# Designing a minibinder against a GNAT family acetyltransferase

The target is a GNAT family acetyltransferase from Bacillales, or possibly one domain of it. Its binding site spans helices, strands and loops, mixing hydrophobic and charged side chains.

Target sequence: MKKVKLVAHKEEFCEEIFRLSSMPAIKDALGLPDGTLDDTIHFSRLVREEEKAGTRIARVILNEHNQLVGLTDLMFIDHAKRSCHIGTWIGQEYWGQGFNEASKVEILKIAFEDLGLSRVFAGARTVNIRSQKAQEKLPFISLHVEGEFPEEHQALENKEKQPCVLHVFRKEDFQAYLASIDIQEE

Starting binder, 67 residues: DDDELSDDELLEVLFALRLINALRAAGYSFDEIFYILRGFFSDRQLRRLFAYYMAFYRSQDADDDDD

Predicted complex (target, then binder):
Amino acid sequence: MKKVKLVAHKEEFCEEIFRLSSMPAIKDALGLPDGTLDDTIHFSRLVREEEKAGTRIARVILNEHNQLVGLTDLMFIDHAKRSCHIGTWIGQEYWGQGFNEASKVEILKIAFEDLGLSRVFAGARTVNIRSQKAQEKLPFISLHVEGEFPEEHQALENKEKQPCVLHVFRKEDFQAYLASIDIQEE
Amino acid sequence: DDDELSDDELLEVLFALRLINALRAAGYSFDEIFYILRGFFSDRQLRRLFAYYMAFYRSQDADDDDD
């Protein structure tokens, strides 16, 4: 599996975040407007404030050479339900190198081991085939849980104003996967 | 608008983002939320807040479907 490091946001990362997130492939996928470096600095500070409030984990993804390749976040952390949502983007020049799976593995360790959550939701608009295919390739994901979690599904569709699929990472499935890859990586 | 926000201004933006999220969860459209909030924010501020909202509460991955 690709090696990554997850680090907290710092202002020093904002120039590279801005550069990668300004590329058309990323802007279009996330619905980001044209912006400035100051907008990225404000975004970085806003996610840090939400992290202080305990509702978000916000991480910069670094490769083995300490180059920033993307962002990954846990959002809407709900300790009563023991759940949250995940969102990840990888800079287009780093696509096809396994960073999406690697970063999700590392942030799911935070969700399931450090925060004690039991479920992490992932979603996509039904028209967003790229995002759906990326999620479907993850070996530790449970696909199509809309019927099991109708409130979470409705909230996602309200937010997106479009039909969405809803998937979930379960703690036990993730832990079983980690045990299997420790054997295989030898 | 391009100036660095103070800590108080950042908290106001965060508060506004949480409010927009709550109204969206209740089923209000962005046009309805824009109408509700325009008495408290300029049109430019609201357009920026909606853009921040999409980035701040991203619901989809942006990654390559690599085989």

All structures and outcomes here come from computer prediction, not from experiment. Each mutant is made from the best design so far, called the template, and compared with it. Every swap is in the binder.

## 1. S59->G

Binder loop residue S59 rests against target E160 and hydrogen bonds to it. What happens with glycine here?

Prediction: The mutant is predicted to bind worse and is set aside. It has no reliable modelled placement, so its contacts are unknown. Losing the hydroxyl or loosening the loop could be responsible.

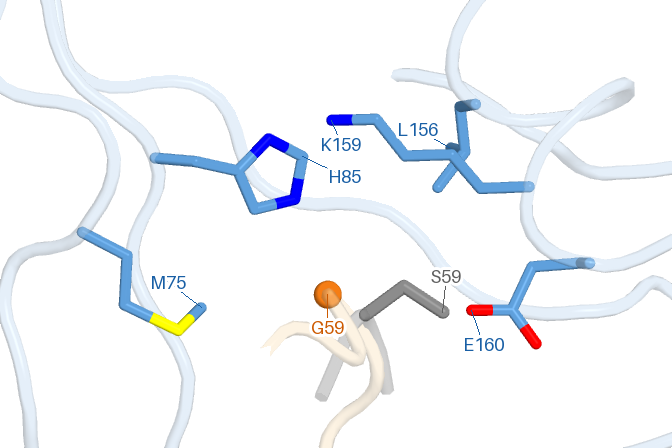
S59->G near target M75, K159 and E160, with the old side chain gray, the new one orange and target residues blue. These views use one predicted model apiece and draw its polar contacts as dashes; the text goes by what most predictions agree on, which may be fewer bonds.

## 2. L10->F

L10, in the binder's first helix, lies against target R45 and L46. How does phenylalanine compare?

Prediction: This swap is predicted to impair binding severely and is dropped. The binder's position becomes uncertain, perhaps because the ring is too bulky for the space against the target helix.

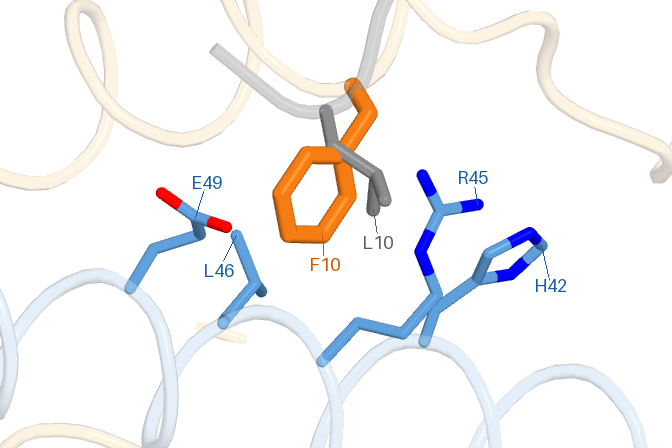
L10->F with target H42, R45, L46 and E49.

## 3. L11->F and S59->A

Binder L11, in the first helix, only grazes target E49, while binder S59 hydrogen bonds to target E160. What do phenylalanine and alanine do together?

Prediction: The pair is computed to be highly unfavorable, leaving the template as it is. No dependable arrangement emerges. The serine hydroxyl is again missing, but the added ring may also be to blame.

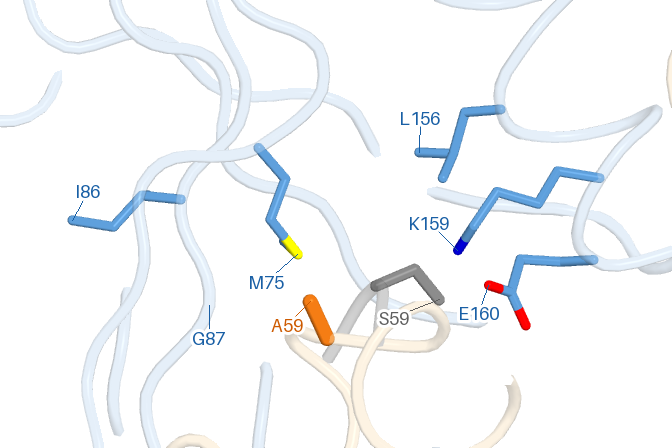
S59->A with target M75, L156, K159 and E160.

## 4. S59->G and D63->R

Binder S59 bonds to target E160, and binder loop residue D63 contacts target I90 and N100. What follows from combining glycine at 59 with a charge reversal at 63?

Prediction: The mutant is predicted to bind far worse and is discarded, with no trustworthy structure to inspect. The drop exceeds that of S59->G alone, suggesting that arginine adds a cost, possibly through its size or the nearby target R125.

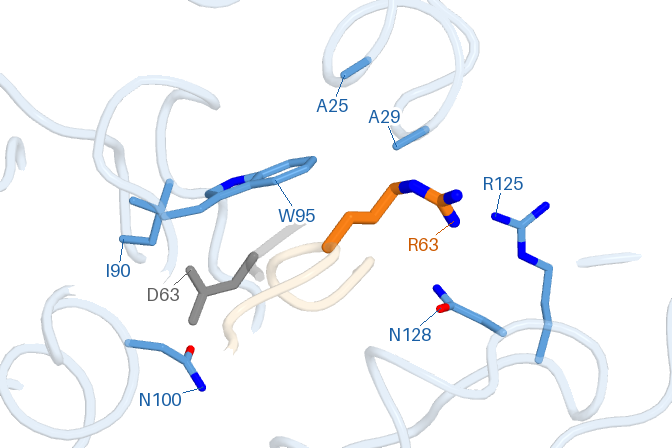
D63->R with target I90, W95, N100 and R125.

## 5. L10->I

Binder L10 sits against target R45 and L46. What is the effect of its isomer, isoleucine?

Prediction: The swap is predicted to improve binding, and this mutant becomes the template. I10 keeps the same partners, and binder L11 now settles against target E49. Given the phenylalanine result, a compact aliphatic shape probably lets the helices fit together better.

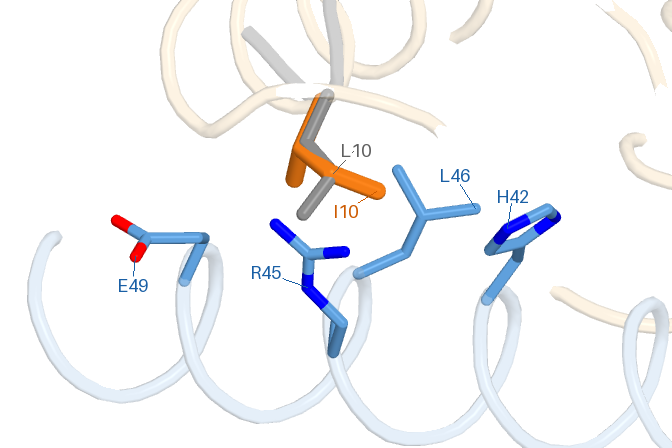
L10->I with target H42, R45, L46 and E49.

## 6. R24->L and R58->G

R24, in the binder's first helix, touches target K159 and K161 and hydrogen bonds to the K159 backbone. Binder loop residue R58 lies among target L30, G87 and W89, near the like-charged R56, and bonds to target D73 and the G87 backbone. What if leucine and glycine replace them?

Prediction: Together they are predicted to destabilize the complex, so the template stays. L24 still touches target K159, but G58 only brushes target M75 and E160. Losing R58's packing and salt bridge is a plausible cause, though neither swap is isolated.

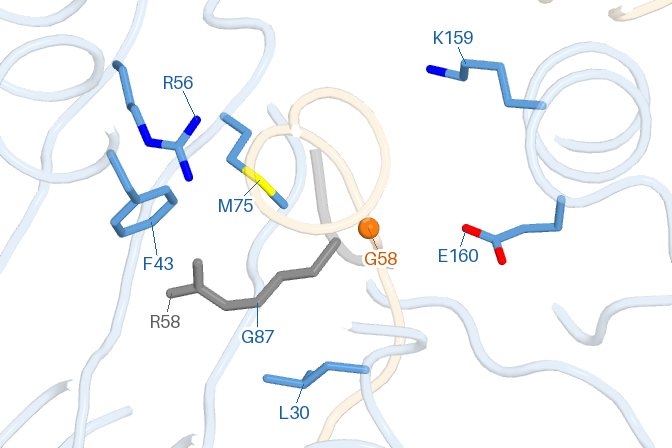
R58->G with target L30, R56, M75, G87 and E160.

## 7. S29->A and Y57->W

Binder loop residue S29 skims target K161. Y57, in the binder's third helix, contacts target E50 and F76, hydrogen bonding to E50 and, through its backbone, to target K159. How do alanine and tryptophan fare?

Prediction: The swaps are predicted to impair binding greatly and are not kept. Where the binder sits is unresolved. Tryptophan is larger and lacks tyrosine's hydroxyl, making it a reasonable suspect, but alanine could contribute.

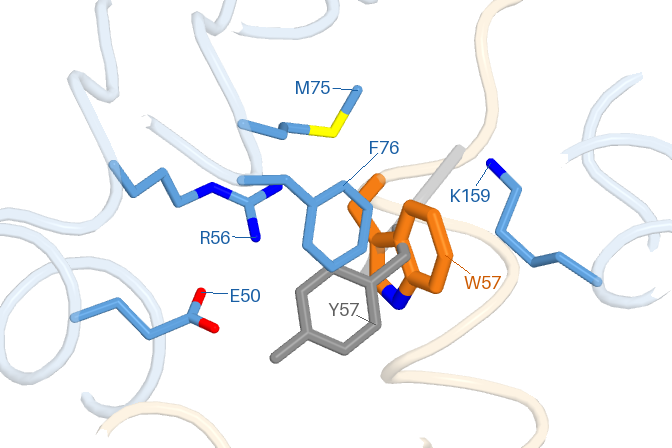
Y57->W with target E50, R56, F76 and K159.

## 8. Q60->K

Binder loop residue Q60 nestles against target A124, R125 and N128, hydrogen bonding to N128 and the R125 backbone. What does lysine do here?

Prediction: Lysine is computed to be unfavorable, and glutamine stays. K60 instead touches target L30 and makes a backbone hydrogen bond with target T88. The site likely prefers a neutral amide, which can both donate and accept hydrogen bonds.

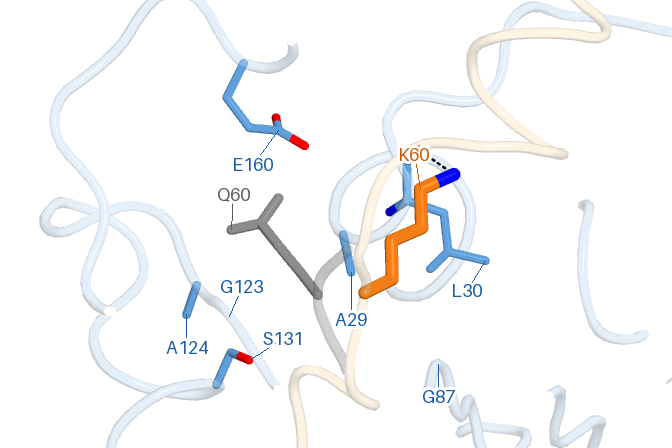
Q60->K with target L30, G87, A124 and S131.

## 9. F56->V

F56, in the binder's third helix, contacts target F43, L46, V47, E50 and R56, and its backbone hydrogen bonds to R56. What changes with the smaller valine?

Prediction: The mutant is predicted to bind better and is the new template. V56 retains the hydrophobic partners and the backbone bond. Binder Y52 gains contact with target H42 and L46 while losing its hydrogen bond to target D39. Removing the ring may let the helix seat more comfortably.

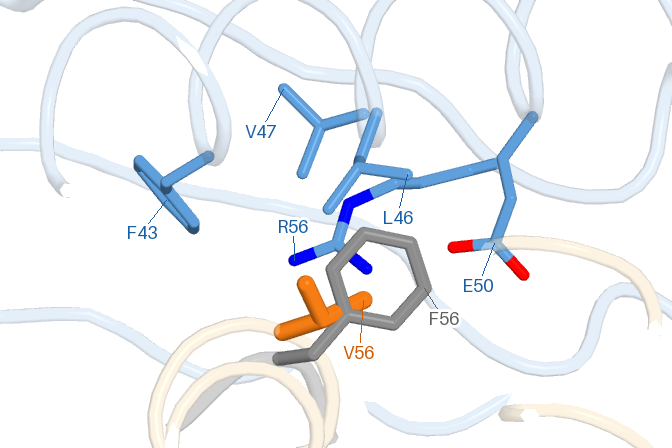
F56->V with target F43, L46, V47, E50 and R56.

## 10. D7->E

D7, in the binder's first helix, forms a salt bridge with target R45. Does a longer acid make a difference?

Prediction: Predicted binding is about the same, and the template is unchanged. E7 makes only glancing contact with target R45, so this salt bridge seems to contribute little.

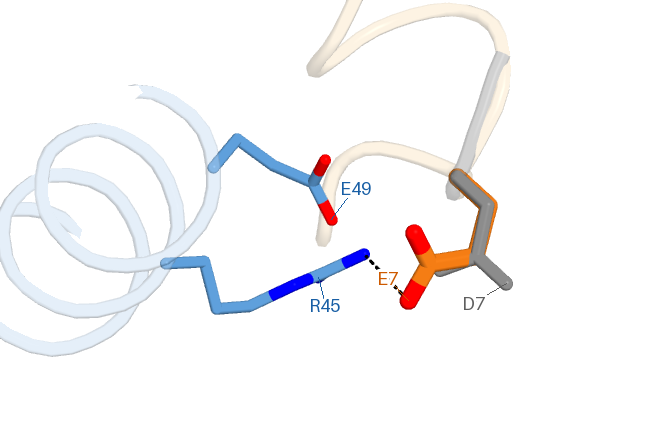
D7->E with target R45 and E49.

## 11. D66->N

D66, in the binder's acidic tail, forms a salt bridge with target K137. What if it becomes a neutral amide?

Prediction: The swap is computed to be neutral and is not adopted. N66 hydrogen bonds to the same lysine, which apparently serves about as well.

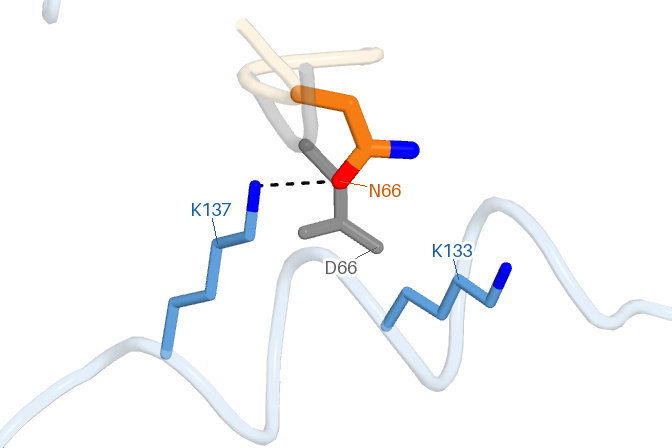
D66->N with target K133 and K137.

## 12. N21->Q and R24->L

In the binder's first helix, N21 touches target F76, and R24 lies along target K159, bonding to its backbone. How do glutamine and leucine perform together?

Prediction: This pair is predicted to impair binding and is left behind. Q21 still meets target F76, but L24 finds no lasting partner. Backbone bonds from binder A25 and G27 to target N158 and K161 disappear. This stretch may shift, though neither swap can be singled out.

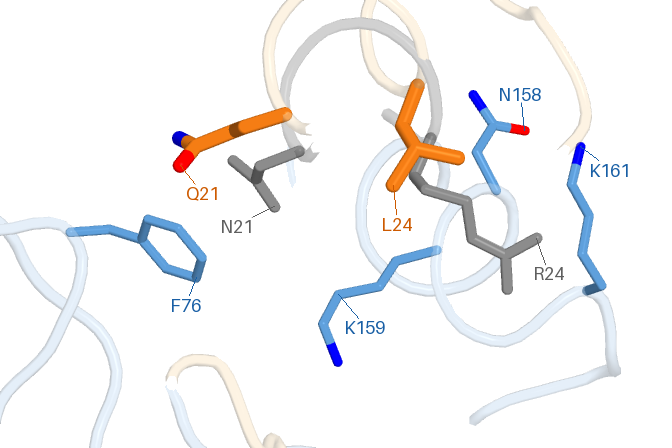
R24->L and N21->Q with target F76, N158, K159 and K161.

## 13. V56->I

Binder V56 fits against target F43, L46 and V47, with a backbone bond to target R56. What does isoleucine's extra carbon do?

Prediction: It is predicted to destabilize the complex sharply, so valine remains. I56 has the same contacts, which therefore do not explain the drop. Since valine also outperforms phenylalanine, limited space is one possibility.

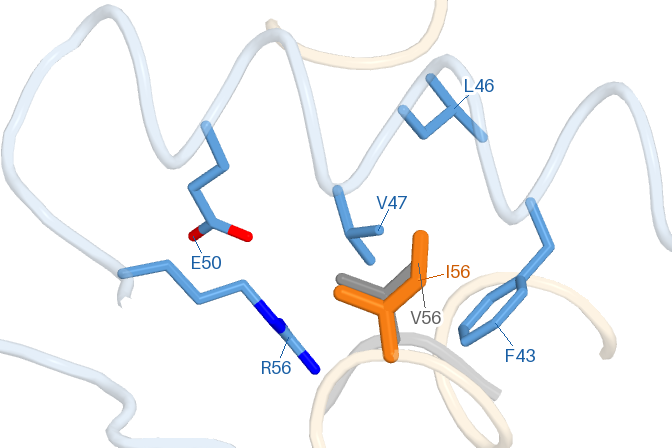
V56->I with target F43, L46, V47, E50 and R56.

## 14. R24->L and A51->R

Binder R24 touches target K159 and bonds to its backbone, while A51, in the binder's third helix, touches target P33. What comes of leucine at 24 with arginine at 51?

Prediction: The combination is computed to be favorable, and both swaps enter the template. L24 stays against target K159 without the hydrogen bond. R51 keeps target P33 and adds a salt bridge to target D39. That bridge may help, but neither swap is tested alone, and R24->L also appears in mutants predicted to bind worse.

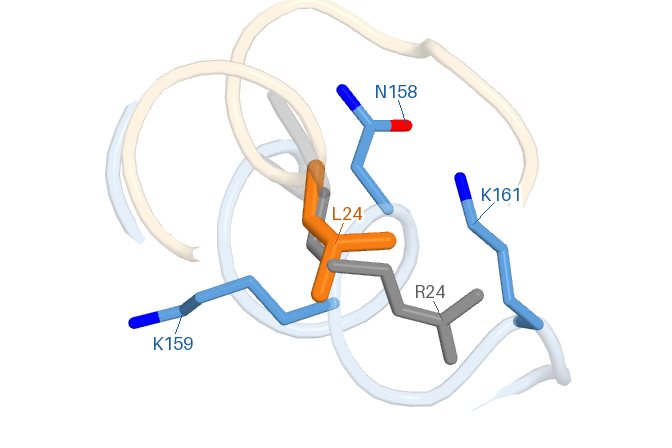
R24->L with target N158, K159 and K161.

## 15. D64->N

Binder tail residue D64 leans on target W95 and hydrogen bonds to the backbone of target G96. Does its charge matter?

Prediction: Binding is predicted to change little, and the template stands. N64 keeps target W95, touches target I90 and bonds to the I90 backbone. The tail seems able to trade one polar contact for another.

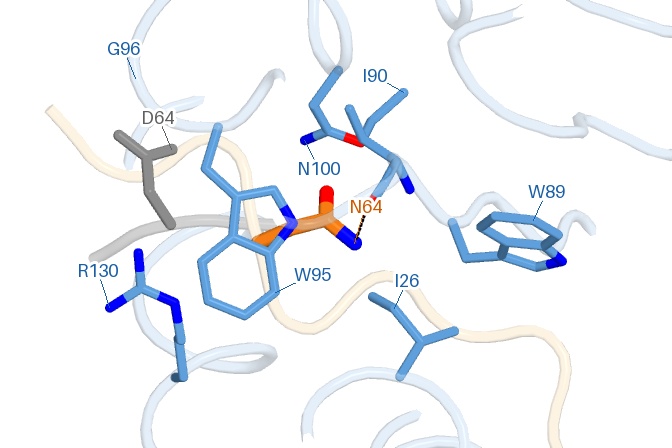
D64->N with target I90, W95 and G96.

## 16. A55->M

A55, in the binder's third helix, is only just within reach of target L32 and F43. How does methionine affect the fit?

Prediction: The mutant is predicted to bind about as well and is not carried forward. M55 reaches target D39 and F43, but contacts are both gained and lost elsewhere, perhaps cancelling any benefit.

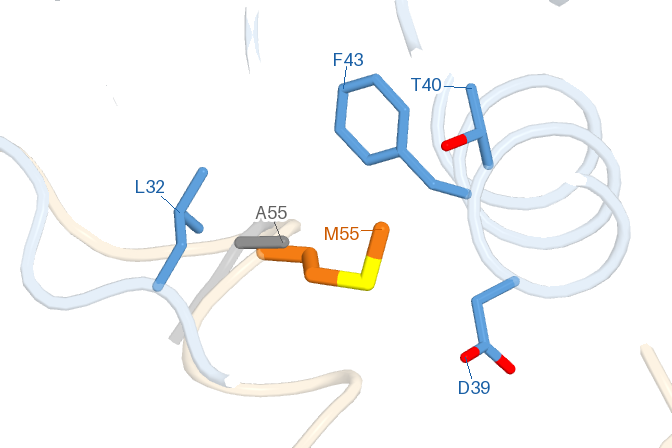
A55->M with target L32, D39, T40 and F43.

## 17. A25->S

A25, in the binder's first helix, hydrogen bonds through its backbone to target N158. What does adding a hydroxyl do?

Prediction: The computed effect is negligible, and alanine stays. S25 makes the same backbone bond, which probably works with either small side chain.

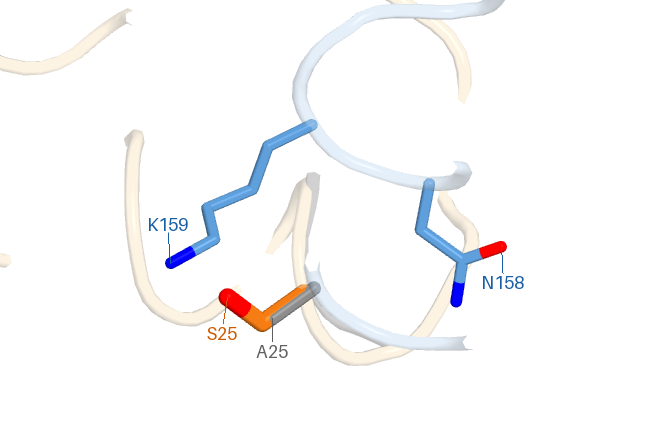
A25->S with target N158 and K159.

## 18. S6->G

S6, in the loop before the binder's first helix, makes a backbone hydrogen bond to target R45. What happens with glycine?

Prediction: The swap is predicted to impair binding and is not kept. G6 has no persistent target contact, and binder I10 and L11 lose touch with target H42 and E49, respectively. The S6 bond also vanishes in some neutral mutants, so a looser start to the helix may be the better explanation.

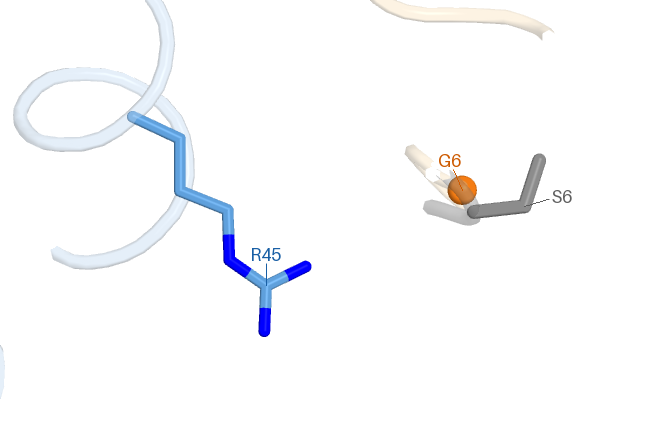
S6->G with target R45.

## The resulting design

The best design is mutant 14, carrying L10->I, R24->L, A51->R and F56->V. It is predicted to bind far better than the starting binder, with a confidently modelled interface.

Final sequence: DDDELSDDEILEVLFALRLINALLAAGYSFDEIFYILRGFFSDRQLRRLFRYYMAVYRSQDADDDDD

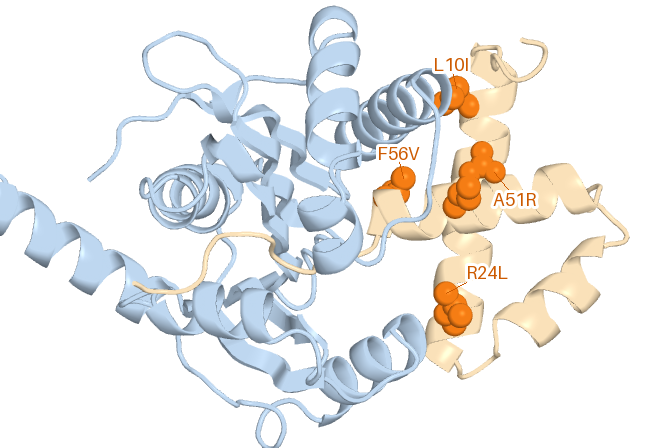
The whole final complex, with the target pale blue, the binder pale orange and the side chains that differ from the start as orange spheres.

## What does this target want from a binder?

The predictions favor compact hydrophobic side chains against the target helix bearing H42, F43, R45 and L46: isoleucine at binder position 10 and valine at 56. They disfavor phenylalanine at either position, and even isoleucine at 56. Arginine at binder 51, reaching target D39, is favored together with leucine at 24, against target K159.

Further along the binder, the predictions favor keeping S59 and the amide of Q60, which bonds to target R125 and N128. Binder Y57, R58 and D63 also seem worth preserving, though they are changed only in pairs. Glycine at binder 6 or 59 and lysine at 60 are predicted to be costly.

Binder positions 7, 25, 55, 64 and 66 tolerate the swaps tried. Overall, the predictions favor a well-sized hydrophobic fit and an intact polar loop over simply adding bulk or contacts.